User: Which surface does this nanobody cover on the PRC barrel domain of ribosome maturation factor RimM from Rhizorhabdus wittichii?

Target: PGEYYHVDLIGLPCLVDGAPVGVAAMVEDFGAGDVLEIEKPDGKRFMVPVAKAVTIEPDRLLIDPEFV

Starting binder: QVQLQESGGGLVQAGGSLRLSCTTSGFDSSIVLLSWFRQAPGEEREFVGAISTALDRTYYADSVKGRFTISRDNAKNTFYLQMNSLKTEDTAVYYCAARAIVRLPSGRFILEQYWGQGTQVTVSS

Reply: It covers a largely nonpolar patch of strands and loops, including target Ile10, Gly11, Pro13, Pro20, Ala25 and Pro41, along with charged Glu28, Glu39, Asp42 and Arg45. Numbering is sequential along each chain, without an antibody scheme. All structures and binding effects here are predicted, and none is measured.

User: Binder Arg99 in CDR3 forms a salt bridge with target Glu39, close to target Arg45. What does R99K do?

Reply: The mutant underperforms the start in silico by a wide margin, and no reliable pose emerges. Lysine keeps the charge, so arginine's reach or its branched hydrogen-bonding tip probably matters.

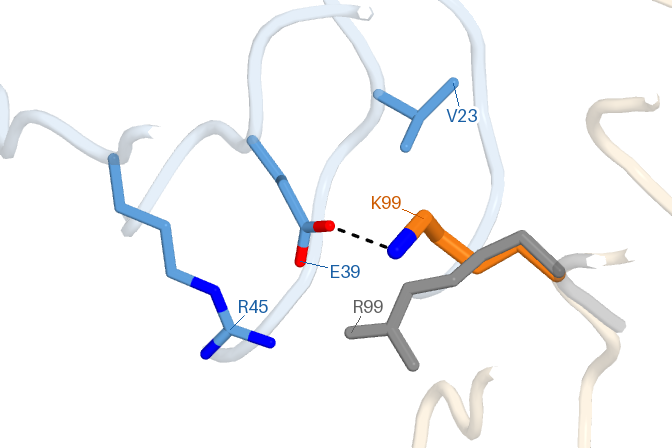
R99K, with the old side chain in gray, the new in orange, and target Val23, Glu39 and Arg45 in blue. Each close-up shows one of several predicted models, with close polar atoms joined by dashes; a bond that most other predictions lack is treated as absent in the text.

User: Binder Ser35 in CDR1 has no consistent target contact, while Leu55 in CDR2 rests on target Pro13 and Pro20. What about S35W with L55F?

Reply: The pair greatly underperforms in silico and cannot be placed with confidence. Both changes add bulk, and either could be responsible.

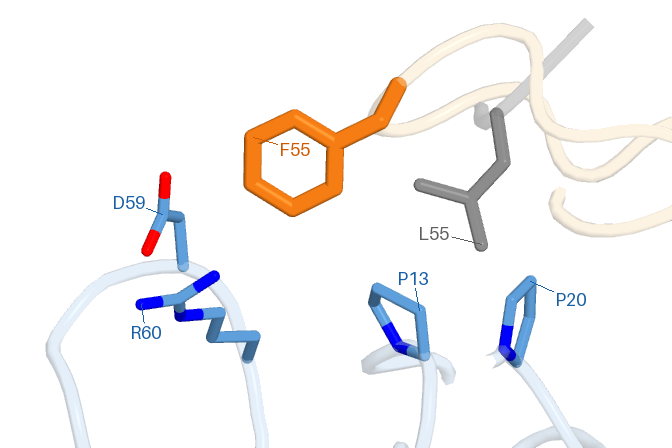
L55F, with target Pro13, Pro20, Asp59 and Arg60.

User: Binder Tyr59 in CDR2 lies against target Pro41. How does Y59R fare?

Reply: It underperforms badly in silico, leaving the binding mode uncertain. Aromatic rings stack well on proline, and a flexible, charged chain may be a poor substitute.

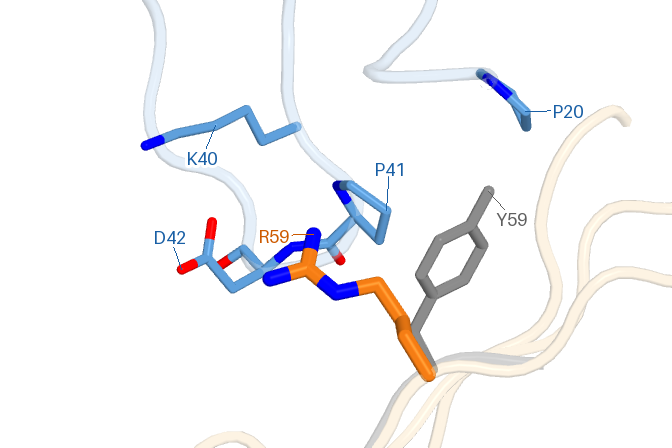
Y59R laid onto the earlier design's pose, with target Pro20, Lys40, Pro41 and Asp42.

User: And L111M, at the CDR3 leucine that touches target Ile10 and Ala25?

Reply: In silico it underperforms severely, with no dependable pose. Methionine is also hydrophobic, which suggests that leucine's shape counts.

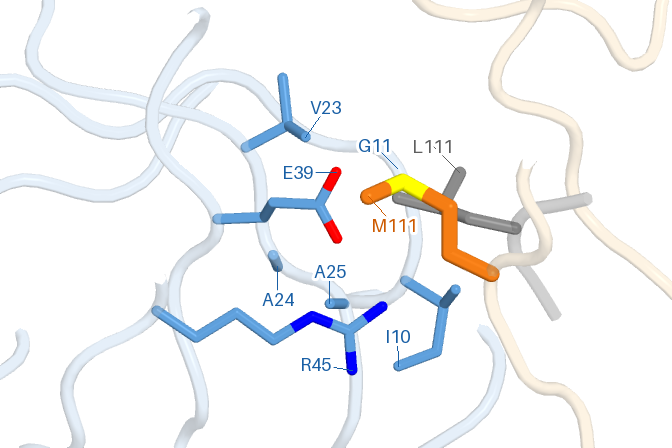
L111M, with target Ile10, Ala25 and nearby residues.

User: What if Y59V replaces the tyrosine on target Pro41?

Reply: This mutant also underperforms heavily in silico. Its placement is unresolved, but valine may be too small to replace the ring's broad face.

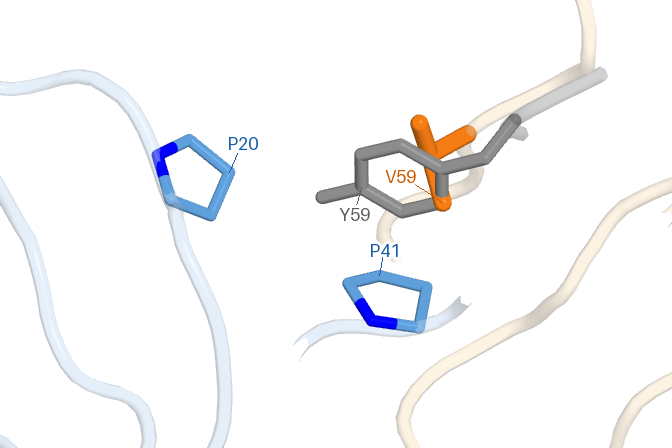
Y59V, with target Pro20 and Pro41.

User: Binder Ser52 in CDR2 makes no lasting contact with the target. What comes of S52I?

Reply: It far outperforms the start in silico and becomes the working design. Ile52 settles on target Gly22, plausibly filling space left open by glycine's lack of a side chain. In CDR1, Val32 gains target Gly11, and Leu33 trades target Pro41 for Val23 and Glu39.

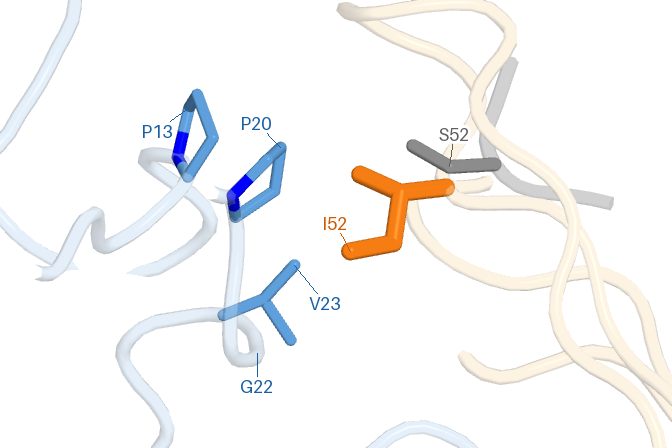
S52I, with target Pro13, Pro20, Gly22 and Val23.

User: Binder Tyr59 now hydrogen-bonds to target Pro20's backbone besides touching Pro41, and Phe109 in CDR3 covers target Val7 and Ile10. How about Y59H with F109L?

Reply: Together they outperform the working design in silico, and both carry forward. His59 contacts both prolines, though without the hydrogen bond here, and Leu109 keeps phenylalanine's partners. Binder Leu55 gains target Leu15, while binder Leu33 leaves target Glu39. The smaller side chains may fit more easily, but neither can be credited alone.

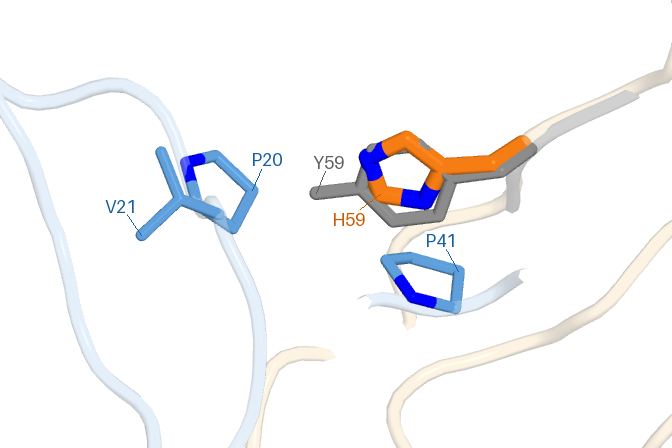
Y59H, with target Pro20, Val21 and Pro41.

User: In CDR3, Arg108 forms a salt bridge with target Glu28, and Ile110 grazes target Ile10. What do R108K and I110Y do?

Reply: They perform about level with the working design in silico and are not kept. Lys108 preserves the bridge, and Tyr110 only brushes target Ile10 and Ala25, so both positions seem to have some tolerance.

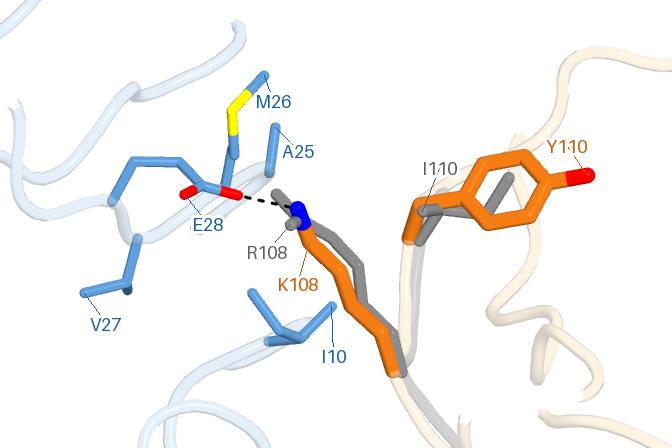
R108K and I110Y, with target Ile10, Ala25, Met26, Val27 and Glu28.

User: Binder Leu111 sits on target Ile10 and Ala25. What happens with L111W?

Reply: It underperforms sharply in silico. Trp111 keeps both partners, adds target Val23 and Ala24, and hydrogen-bonds to Ala25's backbone. However, binder Leu109 loses target Ile10, and binder His59 loses target Pro20. The large ring may win its contacts by displacing other parts of the interface.

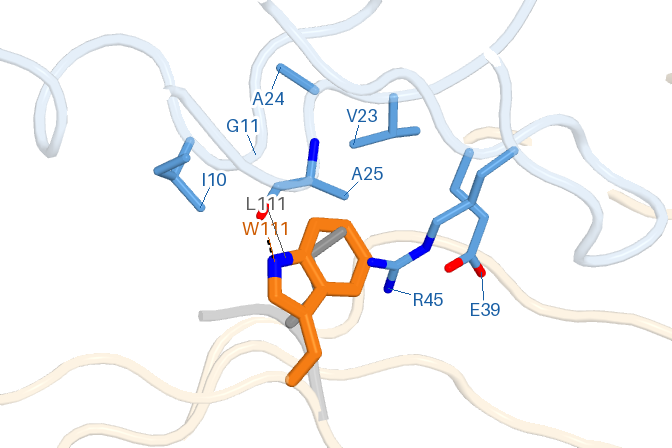
L111W, with target Ile10, Val23, Ala24, Ala25 and their neighbors.

User: Binder Leu33 meets target Val23, and binder Leu109 meets target Val7 and Ile10. How does L33W with L109Y compare?

Reply: The mutant strongly underperforms in silico. Both positions keep their partners and Trp33 adds target Pro41, but binder Ala50 and Ile52 lose target Pro41 and Gly22, respectively. Tryptophan may crowd CDR2, although its effect is not isolated.

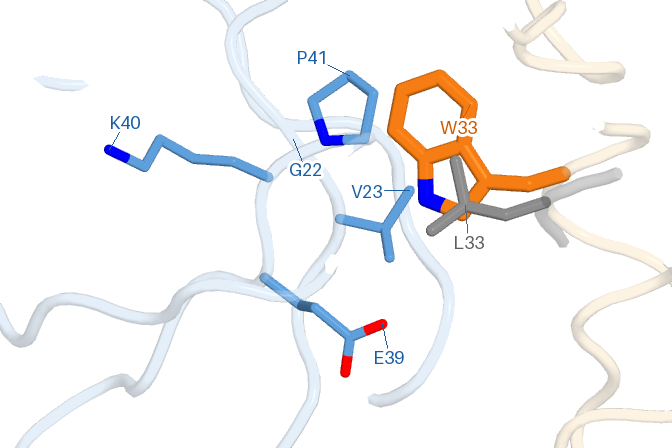
L33W, with target Gly22, Val23, Glu39, Lys40 and Pro41.

User: Arg57 in CDR2 leans on target Pro20. What about R57A?

Reply: This change outperforms the working design in silico and is kept. Ala57 still touches Pro20, so the contacts do not explain the gain. Perhaps a short side chain gives up less freedom on binding.

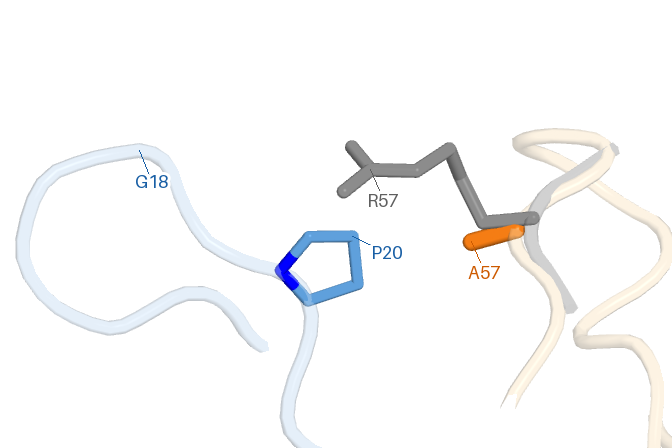
R57A, with target Gly18 and Pro20.

User: Binder His59 touches target Pro20 and Pro41 and now hydrogen-bonds to Pro20's backbone, while binder Leu111 contacts target Ile10 and Ala25. What follows from H59M with L111V?

Reply: In silico, the pair underperforms by a large margin. Met59 retains only Pro41. Val111 loses Ile10 but keeps Ala25, and its backbone hydrogen-bonds to target Ala25 and Arg45. Those bonds apparently cannot offset the losses at the two sites.

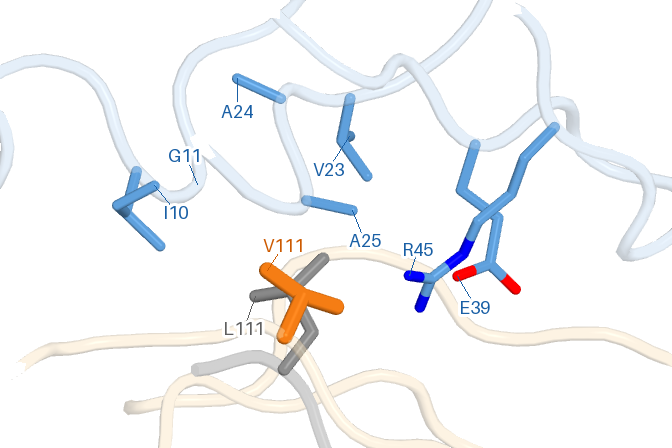
L111V, with target residues including Ile10, Ala25 and Arg45.

User: Binder Val32 lies on target Gly11 and Val23, and binder Ala57 on target Pro20. And if V32Y comes with A57G?

Reply: That mutant underperforms drastically in silico and has no trustworthy pose. Tyrosine may be too large, or glycine may loosen CDR2.

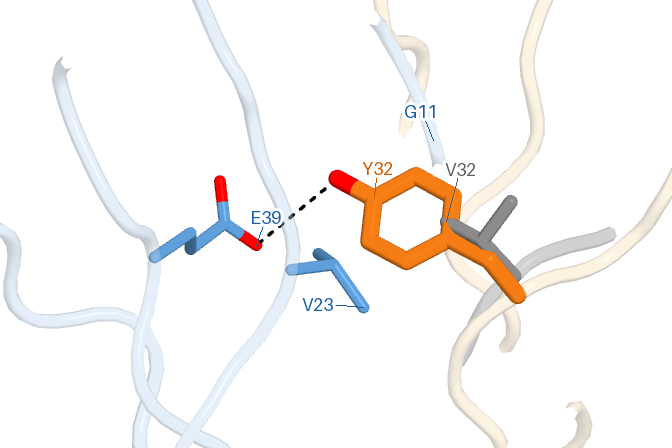
V32Y, with target Gly11, Val23 and Glu39.

User: Binder Ile52 covers target Gly22, and binder Arg99 pairs with target Glu39. How do I52Y and R99N fare?

Reply: They greatly underperform in silico. Tyr52 spreads over target Pro13, Pro20, Gly22 and Val23 and hydrogen-bonds to Gly22's backbone, but Pro20 loses its contact with binder Ala57 and its bond to binder His59. Asn99 reduces the salt bridge to a hydrogen bond. Crowding and lost charge could both contribute.

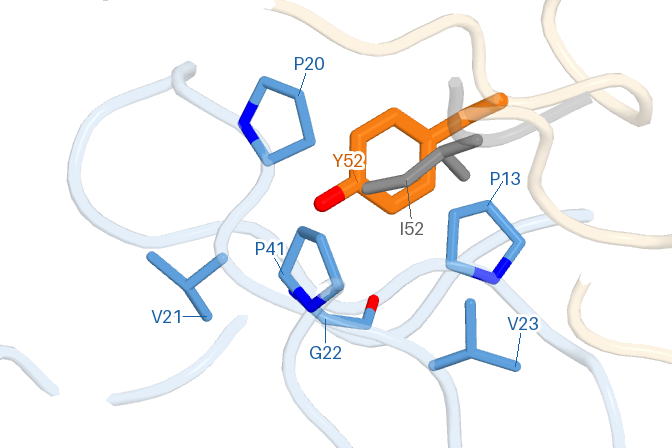
I52Y, with target Pro13, Pro20, Gly22, Val23 and nearby residues.

User: What about H59V with L111T, replacing the histidine on target Pro20 and Pro41 and the leucine on target Ile10 and Ala25?

Reply: The combination underperforms in silico. Val59 keeps only Pro41, and Thr111 touches and hydrogen-bonds to Ala25 but misses Ile10. Binder Leu55 and Ala57 also lose target Leu15 and Pro20, respectively. Both replacements may be too short.

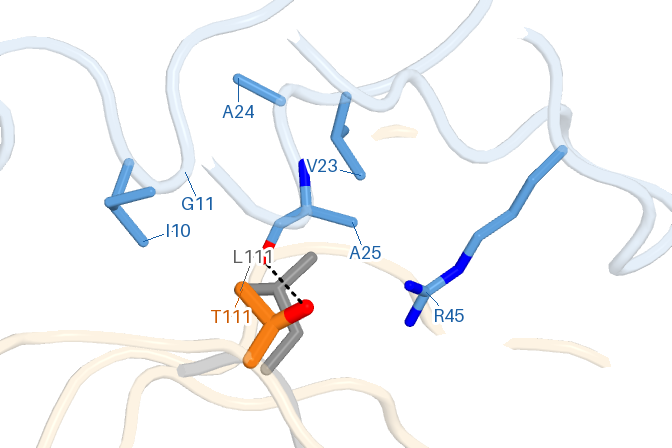
L111T, with target residues including Ile10 and Ala25.

User: Binder Val32 contacts target Gly11 and Val23, and binder His59 spans target Pro20 and Pro41. What do V32L and H59I give?

Reply: They give a mutant that underperforms in silico. Leu32 keeps valine's partners, but Ile59 loses Pro20, and binder Ala50, Ile101 and Leu111 lose target Pro41, Gly11 and Ile10, respectively. The missing ring or the longer leucine may shift the binder.

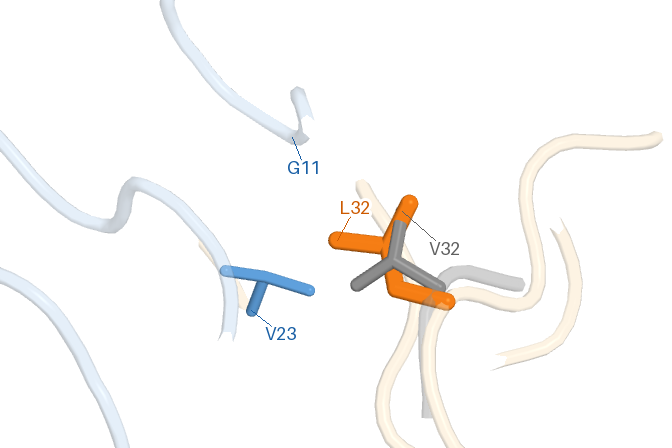
V32L, with target Gly11 and Val23.

User: Binder Leu55 reaches target Pro13, Leu15 and Pro20. What if L55V accompanies H59Y, at the histidine on target Pro20 and Pro41?

Reply: The mutant roughly matches the working design in silico and is not adopted. Val55 gives up Leu15, while Tyr59 keeps the Pro41 contact and the bond to Pro20's backbone. Either ring seems able to serve here.

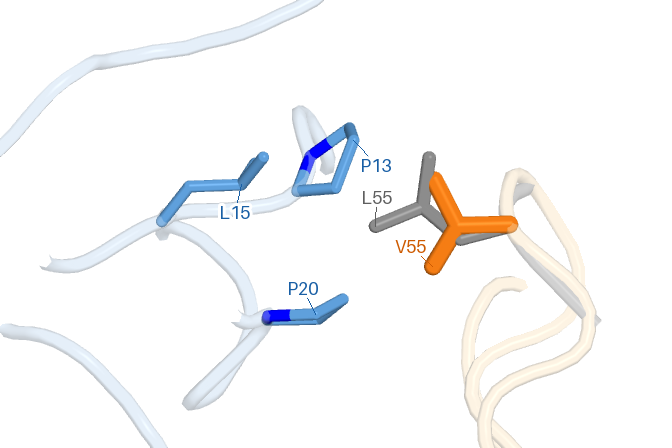
L55V, with target Pro13, Leu15 and Pro20.

User: Binder Ile52 rests on target Gly22, and Ile101 in CDR3 on target Gly11. How does I52F with I101L do?

Reply: It underperforms in silico. Phe52 adds target Pro20, Val23 and Pro41, and Leu101 moves to target Ile10. Binder His59 loses its hold on Pro20, and binder Ala50 on Pro41. As with tyrosine, a ring at binder position 52 may displace its neighbors, though neither appears alone.

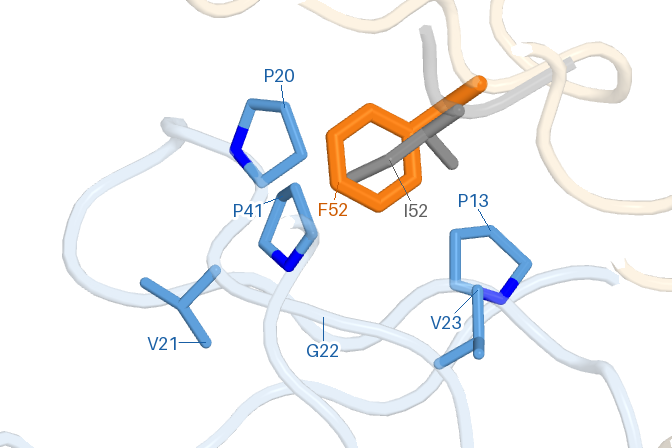
I52F, with target residues including Pro20, Gly22, Val23 and Pro41.

User: Which design is best overall, and what does this target want?

Reply: The best carries S52I, R57A, Y59H and F109L, and it far outperforms the start in silico, with a confidently predicted interface.

Final binder: QVQLQESGGGLVQAGGSLRLSCTTSGFDSSIVLLSWFRQAPGEEREFVGAIITALDATHYADSVKGRFTISRDNAKNTFYLQMNSLKTEDTAVYYCAARAIVRLPSGRLILEQYWGQGTQVTVSS

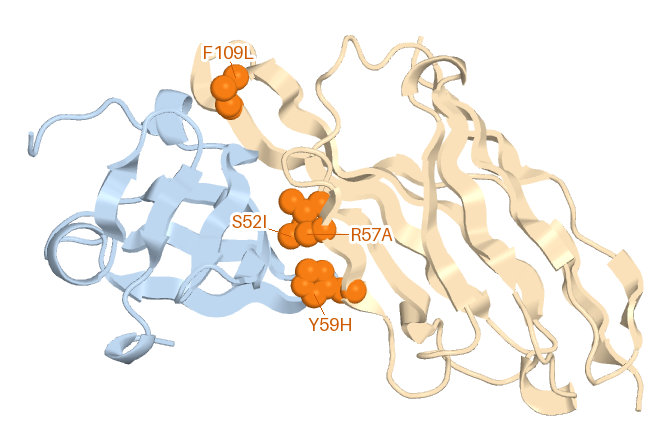
The final complex, with the target pale blue, the binder pale orange, and side chains that differ from the start as orange spheres.

The predictions favor medium-sized aliphatic side chains over the nonpolar patch: binder Ile52 on target Gly22, Leu111 on target Ile10 and Ala25, and Leu109 on target Val7 and Ile10. Binder Val32, Leu33 and Ile101 cover the area around target Gly11 and Val23.

At target Pro20 and Pro41, they favor a hydrogen-bonding ring, histidine or tyrosine, at binder position 59, with alanine preferred to arginine at 57. Target Glu39 is best served by binder Arg99, whereas target Glu28 appears to accept arginine or lysine at binder position 108.

They argue against replacing binder Arg99 or Leu111, or removing the ring at 59. Aromatics at binder positions 32, 33 and 52 also look unfavorable, though only paired changes support this. On this surface, a bulky residue's extra contacts often come with lost contacts elsewhere and weaker predicted binding.